Antibody design against human pyrin domain-containing protein 1

An arginine on a surface loop of human pyrin domain-containing protein 1 marks this site, where both chains of an antibody Fv meet it. Beside the loop lies a helix bearing acidic and hydrophobic side chains. Every structure and outcome here comes from a model's prediction, and none from an experiment.

Target sequence: MGTKREAILKVLENLTPEELKKFKMKLGTVPLREGFERIPRGALGQLDIVDLTDKLVASYYEDYAAELVVAVLRDMRMLEEAARLQRAA

Starting Fv: VH: EVQLVQSGAEVKKPGSSVKVSCKASGGIFRNYIFSWVRQAPGQGLEWMGGIVLLYGKINYAQKFQGRVTITADESTSTAYMELSSLRSEDTAVYYCAREPVVEFLVDTYDDSWGQGTLVTVSS VL: NFMLTQPHSVSESPGKTVTISCTRSSGSIGDYYVYWYQQRPGSAPTTVIYRNTERQSGVPDRFSGSIDSSSNSASLTISGLKTEDEADYYCQSGGSSSSGSVFGGGTKLTVL

Modelled complex:
Amino acid sequence: MGTKREAILKVLENLTPEELKKFKMKLGTVPLREGFERIPRGALGQLDIVDLTDKLVASYYEDYAAELVVAVLRDMRMLEEAARLQRAA
Amino acid sequence: EVQLVQSGAEVKKPGSSVKVSCKASGGIFRNYIFSWVRQAPGQGLEWMGGIVLLYGKINYAQKFQGRVTITADESTSTAYMELSSLRSEDTAVYYCAREPVVEFLVDTYDDSWGQGTLVTVSS
Amino acid sequence: NFMLTQPHSVSESPGKTVTISCTRSSGSIGDYYVYWYQQRPGSAPTTVIYRNTERQSGVPDRFSGSIDSSSNSASLTISGLKTEDEADYYCQSGGSSSSGSVFGGGTKLTVL
């Protein structure tokens, strides 16, 4: 428990403020698996990295949250960061 | 190879119930979403519901709510669908299908469909 | 709840291109993955496209999936049509836990 949460946190901590802003924007449009709710954009904008990580895990569970973060990073063309998270997860 | 093998065809009376099994081989059973889909003669595909063991979630189509029960037995790698209060319009081929819950665990998206189970409801 | 609407049938000549639409009645088509299935008579369906645009293993690259937010629809495009492409095609998409999943009504593709 928490291993994928810590991997998500580590990747998000290494984003620049500009990359984090873009990440939150992309998270608002990435396609979801059936049965999950989109986190409203208003709920994302004020979250620091720790709170964002916790929100992702609470909303999507650890396994899917990690997959979703990888998908968003790939969409941002941040392939090295996505690969590191996939290996750690 | 990945296979879903369903129980055999059944003939049922109106008002009774049917329980169709779907035995999976290949992959780790709890890492998949299992769905039940039916197709009446000459008609399209109709989603009935699905189960995600990894999250402990079961969803049913509203049309079948109260009549359908979806379960799974991880120890036998078998998913089940039971439909009660059968009517003639429930005559259909019933399919199980699976897809990975998490893409990380597969090199290839290894979804599959069972061969189908014909359930005939007649008086 | 929502519906996915497909044309009942489409036809086209061998070698040509056909596009099968899948229009979502409520909510955004871009919010949840769209899947495409092929079904030949007497057989179980098989997956052609998963997660909007990904081709299943063994599916030729002349099959492609796309999403159009402006028309709130998904499309399956088949180029270089072959007679073996003649089949029924279904789209599928879902929603939140309360919405479940839905198939489109199906499209019979005839290759003339």

Binder residues carry H: or L: for the heavy or light chain and are numbered sequentially along each; target residues have no prefix. At the start, that arginine, R33, forms a salt bridge with H:E99. The light chain follows the loop from P31 to R38, while H:F104 rests against A66, E67, V70, Q86 and A89. Each round makes replacements in the parent, the best design so far, and is compared with it.

Round 1, L:S97Y/L:S101H, leaves predicted binding about the same. In CDR-L3, the histidine adds a hydrogen bond to E34, but the tyrosine only grazes G35, which the serine lay against, and H:K57 loses its bond to the G35 backbone. These changes may cancel. The parent stays.

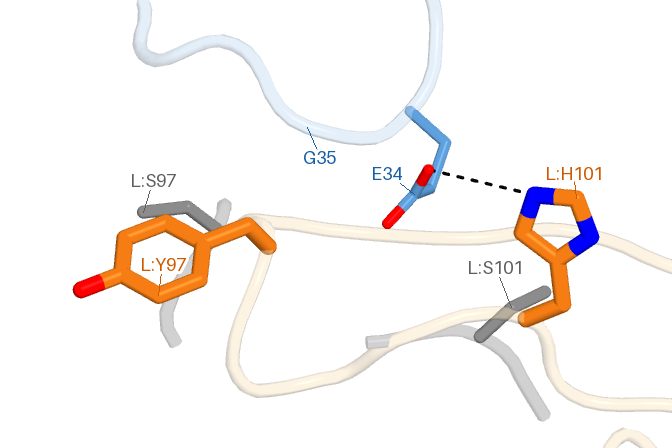
L:S97Y/L:S101H beside E34 and G35, with old side chains gray, new ones orange and target residues blue. Dashes in these pictures mark polar contacts in a single prediction; the description keeps to bonds found in a majority of the models.

Round 2, H:E103S/L:G94V, is expected to reduce affinity and is dropped. Serine turns a like-charge approach to E67 into a hydrogen bond, and valine meets E34. Both look helpful locally, but the bonds from H:P100 to R33 and H:K57 to G35 disappear, suggesting a disturbed hold on the loop.

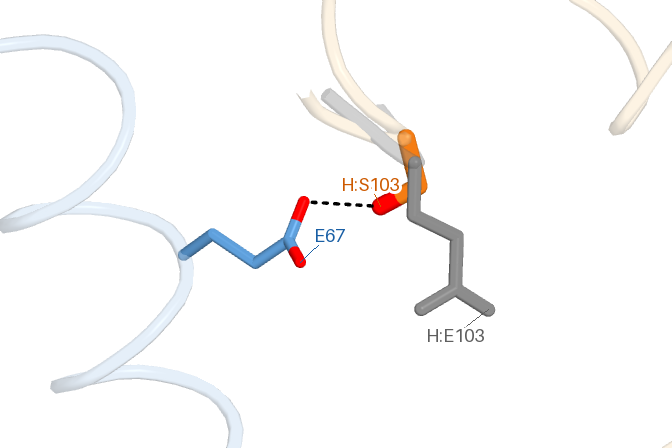
H:E103S beside E67.

In round 3, H:F104L/L:Y33W makes little difference to predicted affinity, and the parent stays. In CDR-H3, leucine keeps A66, E67 and Q86 but no longer reaches V70 or A89. In CDR-L1, tryptophan preserves the contact with P31 and the backbone bond to L32, though not the packing against R33.

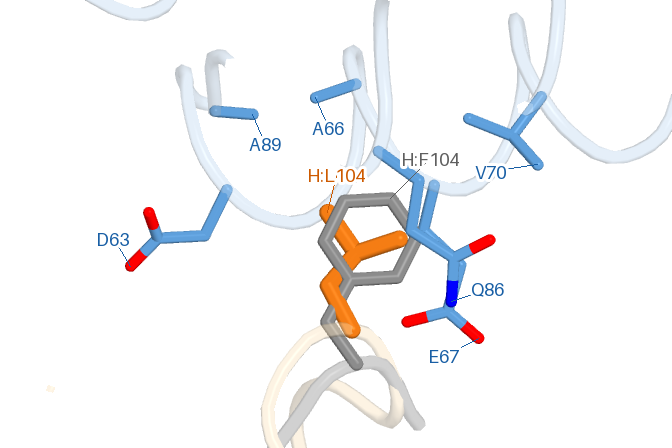
H:F104L among A66, E67, V70, Q86 and A89.

Round 4, H:V52I/L:D31Y/L:Y33W, is predicted to boost binding. Isoleucine, one carbon larger than valine, brings this CDR-H2 position into contact with F36. L:Y31 trades a salt bridge with R38 for packing against T29 and R38 and a backbone hydrogen bond to R38, while L:W33 keeps the old tyrosine's contacts. Added nonpolar contact may explain the gain. All three enter the parent.

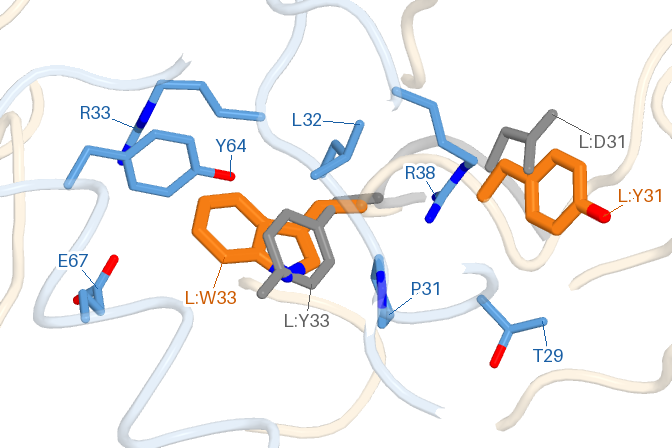
L:D31Y/L:Y33W near T29, P31, L32, R33 and R38.

Round 5 tries H:Y55N/L:S96H, which is predicted to diminish binding and is discarded. Asparagine still touches Y61 but lacks the tyrosine's ring and its hydrogen bond to D63, and H:K57 lets go of G35. Position L:96 is peripheral before and after, making the lost ring the likelier cause.

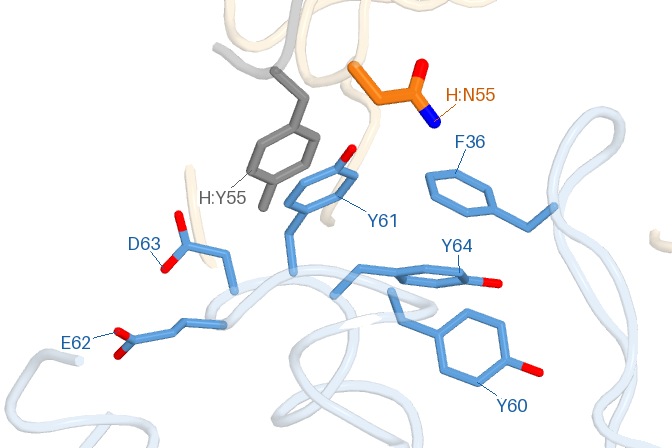
H:Y55N near F36, Y61, D63 and Y64.

With H:I52V/H:L105A/L:Y32H, round 6 is expected to reduce affinity sharply, so the parent stays. The model cannot place this variant reliably, leaving its contacts unknown. In the parent, L:Y32 lies along L32, R33 and E34 and bonds to the F36 backbone. Its loss is a plausible cause, though the other replacements may contribute.

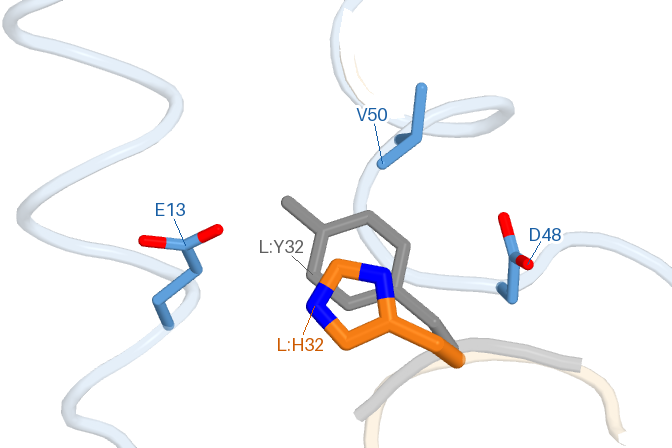
L:Y32H, with the old binder laid onto the new pose and E13, D48 and V50 drawn.

Round 7, H:I33W/H:V102Y, is predicted to diminish binding and is set aside. The CDR-H1 tryptophan contacts E34 instead of R33. The CDR-H3 tyrosine gains a hydrogen bond to D63 but gives up valine's contacts with Y64 and E67. One or both rings may be too bulky here.

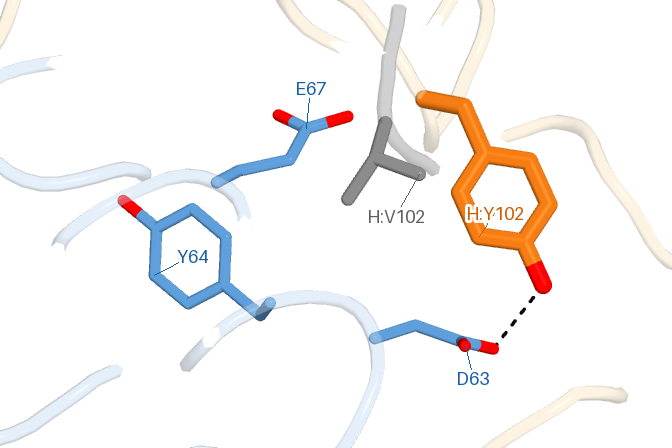
H:V102Y beside D63, Y64 and E67.

Round 8, L:Y31D/L:W33Y, leaves expected affinity essentially unchanged, and the parent is retained. The R38 salt bridge returns, and both backbone bonds to L32 persist. This points to H:V52I as the useful part of round 4, although its F36 contact lapses here, so that contact cannot be the whole explanation.

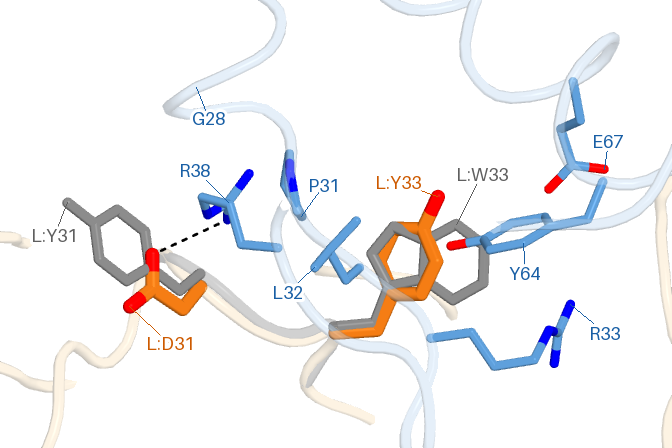
L:Y31D/L:W33Y near P31, L32, R33 and R38.

In round 9, H:L54H/L:S97V is expected to reduce affinity and is not kept. Histidine gains a hydrogen bond to D63. Valine, lacking a hydroxyl, merely leans on G35, and the serine's bonds to G35 and E37 vanish along with the H:K57 bond to G35. The losses on the loop may outweigh the gain on the helix.

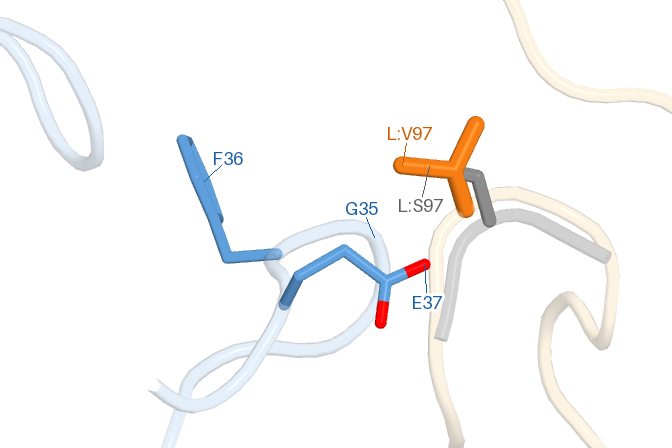
L:S97V beside G35, F36 and E37.

Round 10 makes one replacement, H:Y55F, and is predicted to boost binding. Removing the hydroxyl costs a hydrogen bond to D63, but the ring now nestles against F36, D63 and Y64 as well as Y61. This largely aromatic patch appears to reward close packing over a polar bond. H:F55 joins the parent.

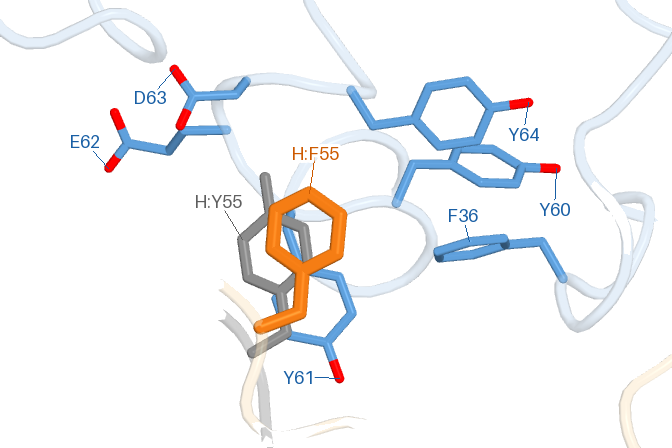
H:Y55F among F36, Y61, D63 and Y64.

Round 11, H:E103H, has no clear effect on predicted binding and is not adopted. Histidine removes the negative charge near E67 and keeps the backbone hydrogen bond to it. The position seems to contribute mainly through its backbone.

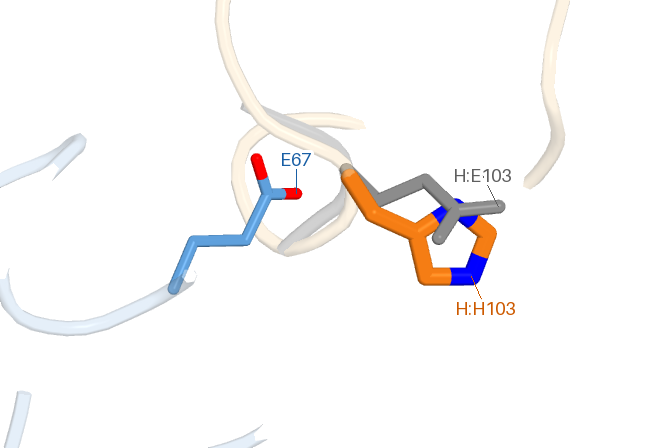
H:E103H beside E67.

Round 12, H:F34Y/H:D111H, is expected to enhance affinity, and both replacements are carried forward. These CDR-H1 and CDR-H3 positions make no lasting contact with the target before or after, so the contacts do not explain the gain.

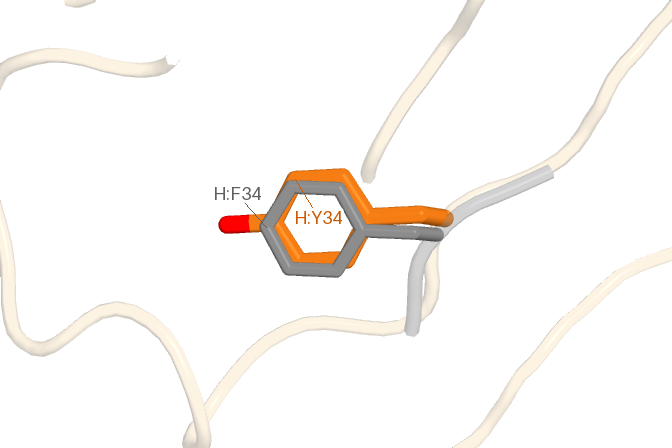
H:F34Y, with no target residue close enough to be drawn.

Round 13 brings H:F55V/H:V101Q/H:F104N, which is predicted to diminish binding and is dropped. H:V55 keeps Y61 but loses F36 and Y64. H:N104 exchanges broad packing for hydrogen bonds to the Q86 and A89 backbones, while H:Q101 retains its backbone bond to R33. Removing both rings probably leaves nonpolar surface uncovered.

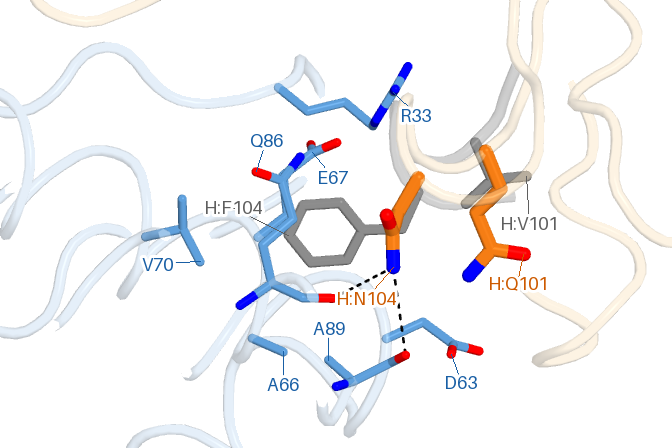
H:V101Q/H:F104N near R33, E67, V70, Q86 and A89.

In round 14, H:V101Y/L:G30L is expected to reduce affinity greatly, and the parent stays. Tyrosine adds packing against R33, F36, D63 and Y64 and bonds to the Y60 backbone, while L:L30 remains at the fringe. However, H:F55 loses F36 and Y64, and H:K57 loses F36. The new ring seems to compete for a patch already occupied.

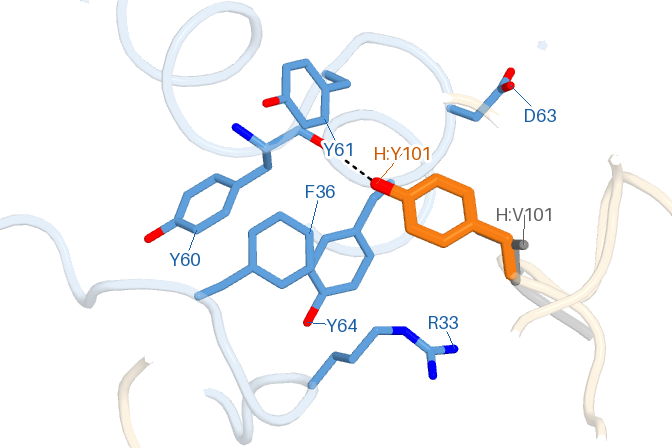
H:V101Y among R33, F36, Y60, D63 and Y64.

Round 15, H:I52V/L:Y31D/L:W33Y, is predicted to diminish binding and is discarded. L:D31 restores the R38 salt bridge and L:Y33 bonds to Y64, but H:V52 and H:K57 no longer reach F36. Since the light-chain pair alone is neutral in round 8, this again favors isoleucine at H:52, although the parents differ.

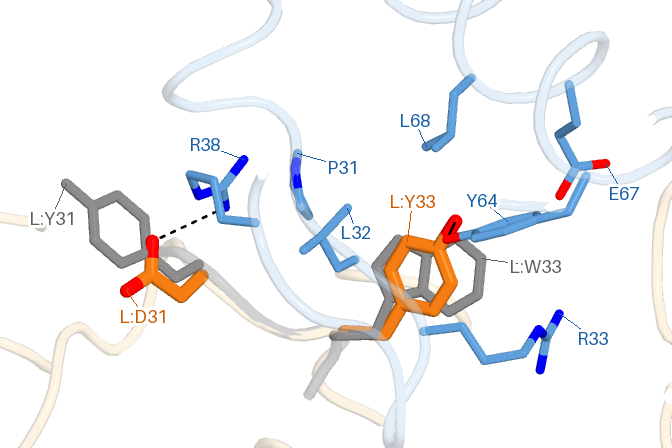
L:Y31D/L:W33Y near P31, L32, R33, R38 and Y64.

Round 16, H:D107T/L:Y31D/L:S97I, is expected to reduce affinity and is set aside. Position H:107 stays off the target, and L:D31 again swaps packing for a salt bridge. Isoleucine cannot make the serine's hydrogen bond to G35, and the H:K57 bond goes too. Yet round 1 tolerates tyrosine at L:97 and loss of the H:K57 bond, so the cause is uncertain.

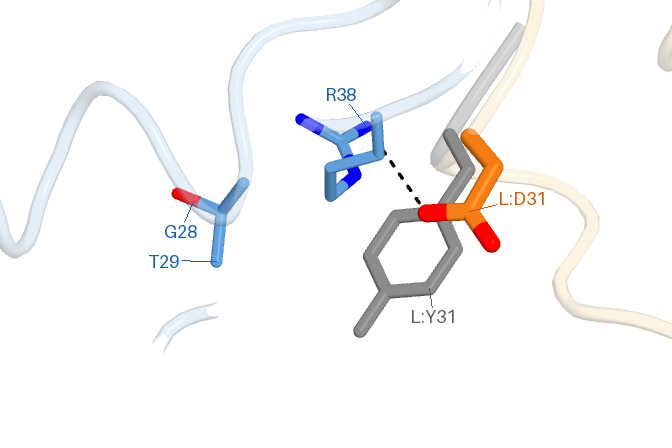
L:Y31D near G28, T29 and R38.

With H:F104V/L:Y31E/L:G95Y, round 17 is predicted to diminish binding severely, so the parent stays. Valine only brushes the surface that phenylalanine covers, and glutamate pairs with R38. L:Y95 keeps its backbone bond to G35, but H:W47 loses E34, H:I52 loses F36, and H:E99 comes near the like charge of E34. Lost packing and crowding at the loop may both contribute.

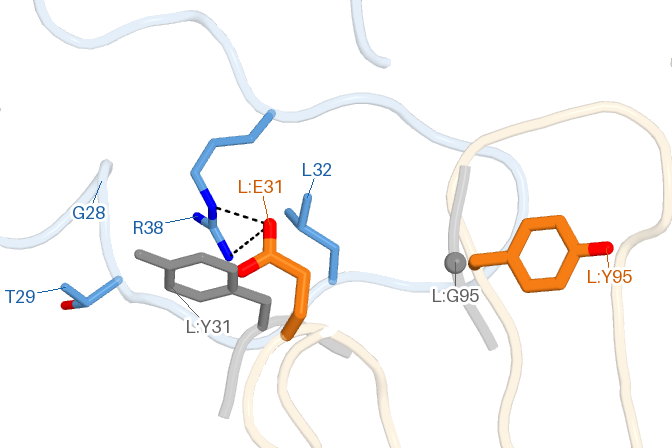
L:Y31E/L:G95Y with G28, T29, L32 and R38.

Round 18, H:I33A/L:N52I, is expected to enhance affinity and gives the new parent. Alanine largely withdraws from R33, while the CDR-L2 isoleucine settles against P31, a nonpolar ring that asparagine scarcely reached. L:W33 gains contact with Y64 and a hydrogen bond to the P31 backbone, although H:I52 loses F36. A closer fit around P31 is a plausible reason, but neither replacement is tested alone.

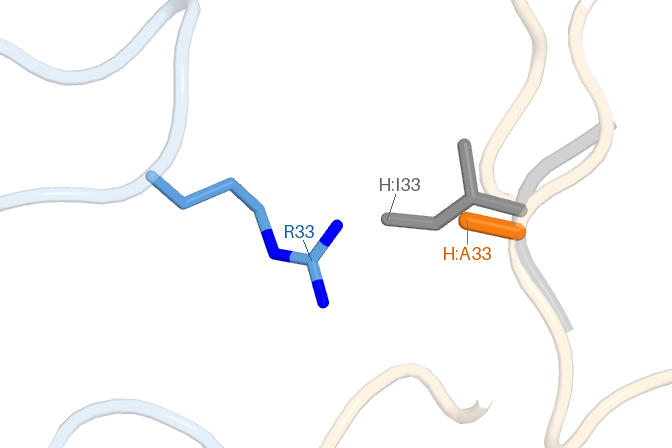
H:I33A beside R33.

The best design overall carries H:I33A/H:F34Y/H:V52I/H:Y55F/H:D111H and L:D31Y/L:Y33W/L:N52I, a combination predicted to boost binding greatly over the start.

Final Fv: VH: EVQLVQSGAEVKKPGSSVKVSCKASGGIFRNYAYSWVRQAPGQGLEWMGGIILLFGKINYAQKFQGRVTITADESTSTAYMELSSLRSEDTAVYYCAREPVVEFLVDTYDHSWGQGTLVTVSS VL: NFMLTQPHSVSESPGKTVTISCTRSSGSIGYYWVYWYQQRPGSAPTTVIYRITERQSGVPDRFSGSIDSSSNSASLTISGLKTEDEADYYCQSGGSSSSGSVFGGGTKLTVL

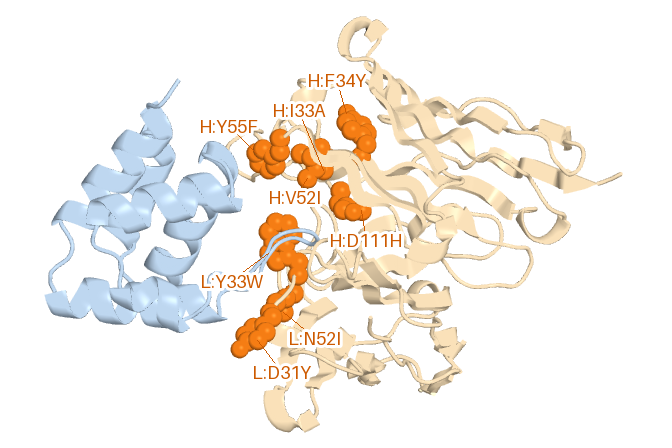
The whole final complex, with the target pale blue, the binder pale orange and side chains that differ from the start as orange spheres.

The predictions favor a binder that holds the loop with polar bonds and covers the neighboring surface with nonpolar side chains. R33 takes an acid at H:99 and backbone bonds from H:100 and H:101. The loop's own backbone pairs with L:31, L:33 and L:95, and the first two tolerate some side-chain variation. Tyrosine at L:32 appears worth keeping. For packing, the favored choices are phenylalanine at H:55 against F36, Y61 and Y64, phenylalanine or leucine at H:104, and isoleucine at H:52. Isoleucine at L:52 with alanine at H:33 is also favored, as is the noncontacting pair H:Y34 and H:H111.

Though mostly drawn from combined replacements, the predictions argue against small or polar residues at H:55 and H:104, branched nonpolar residues at L:97, and added bulk at H:33, H:101, H:102, L:94 or L:95. A new hydrogen bond or a larger ring is best judged by what its neighbors give up to accommodate it.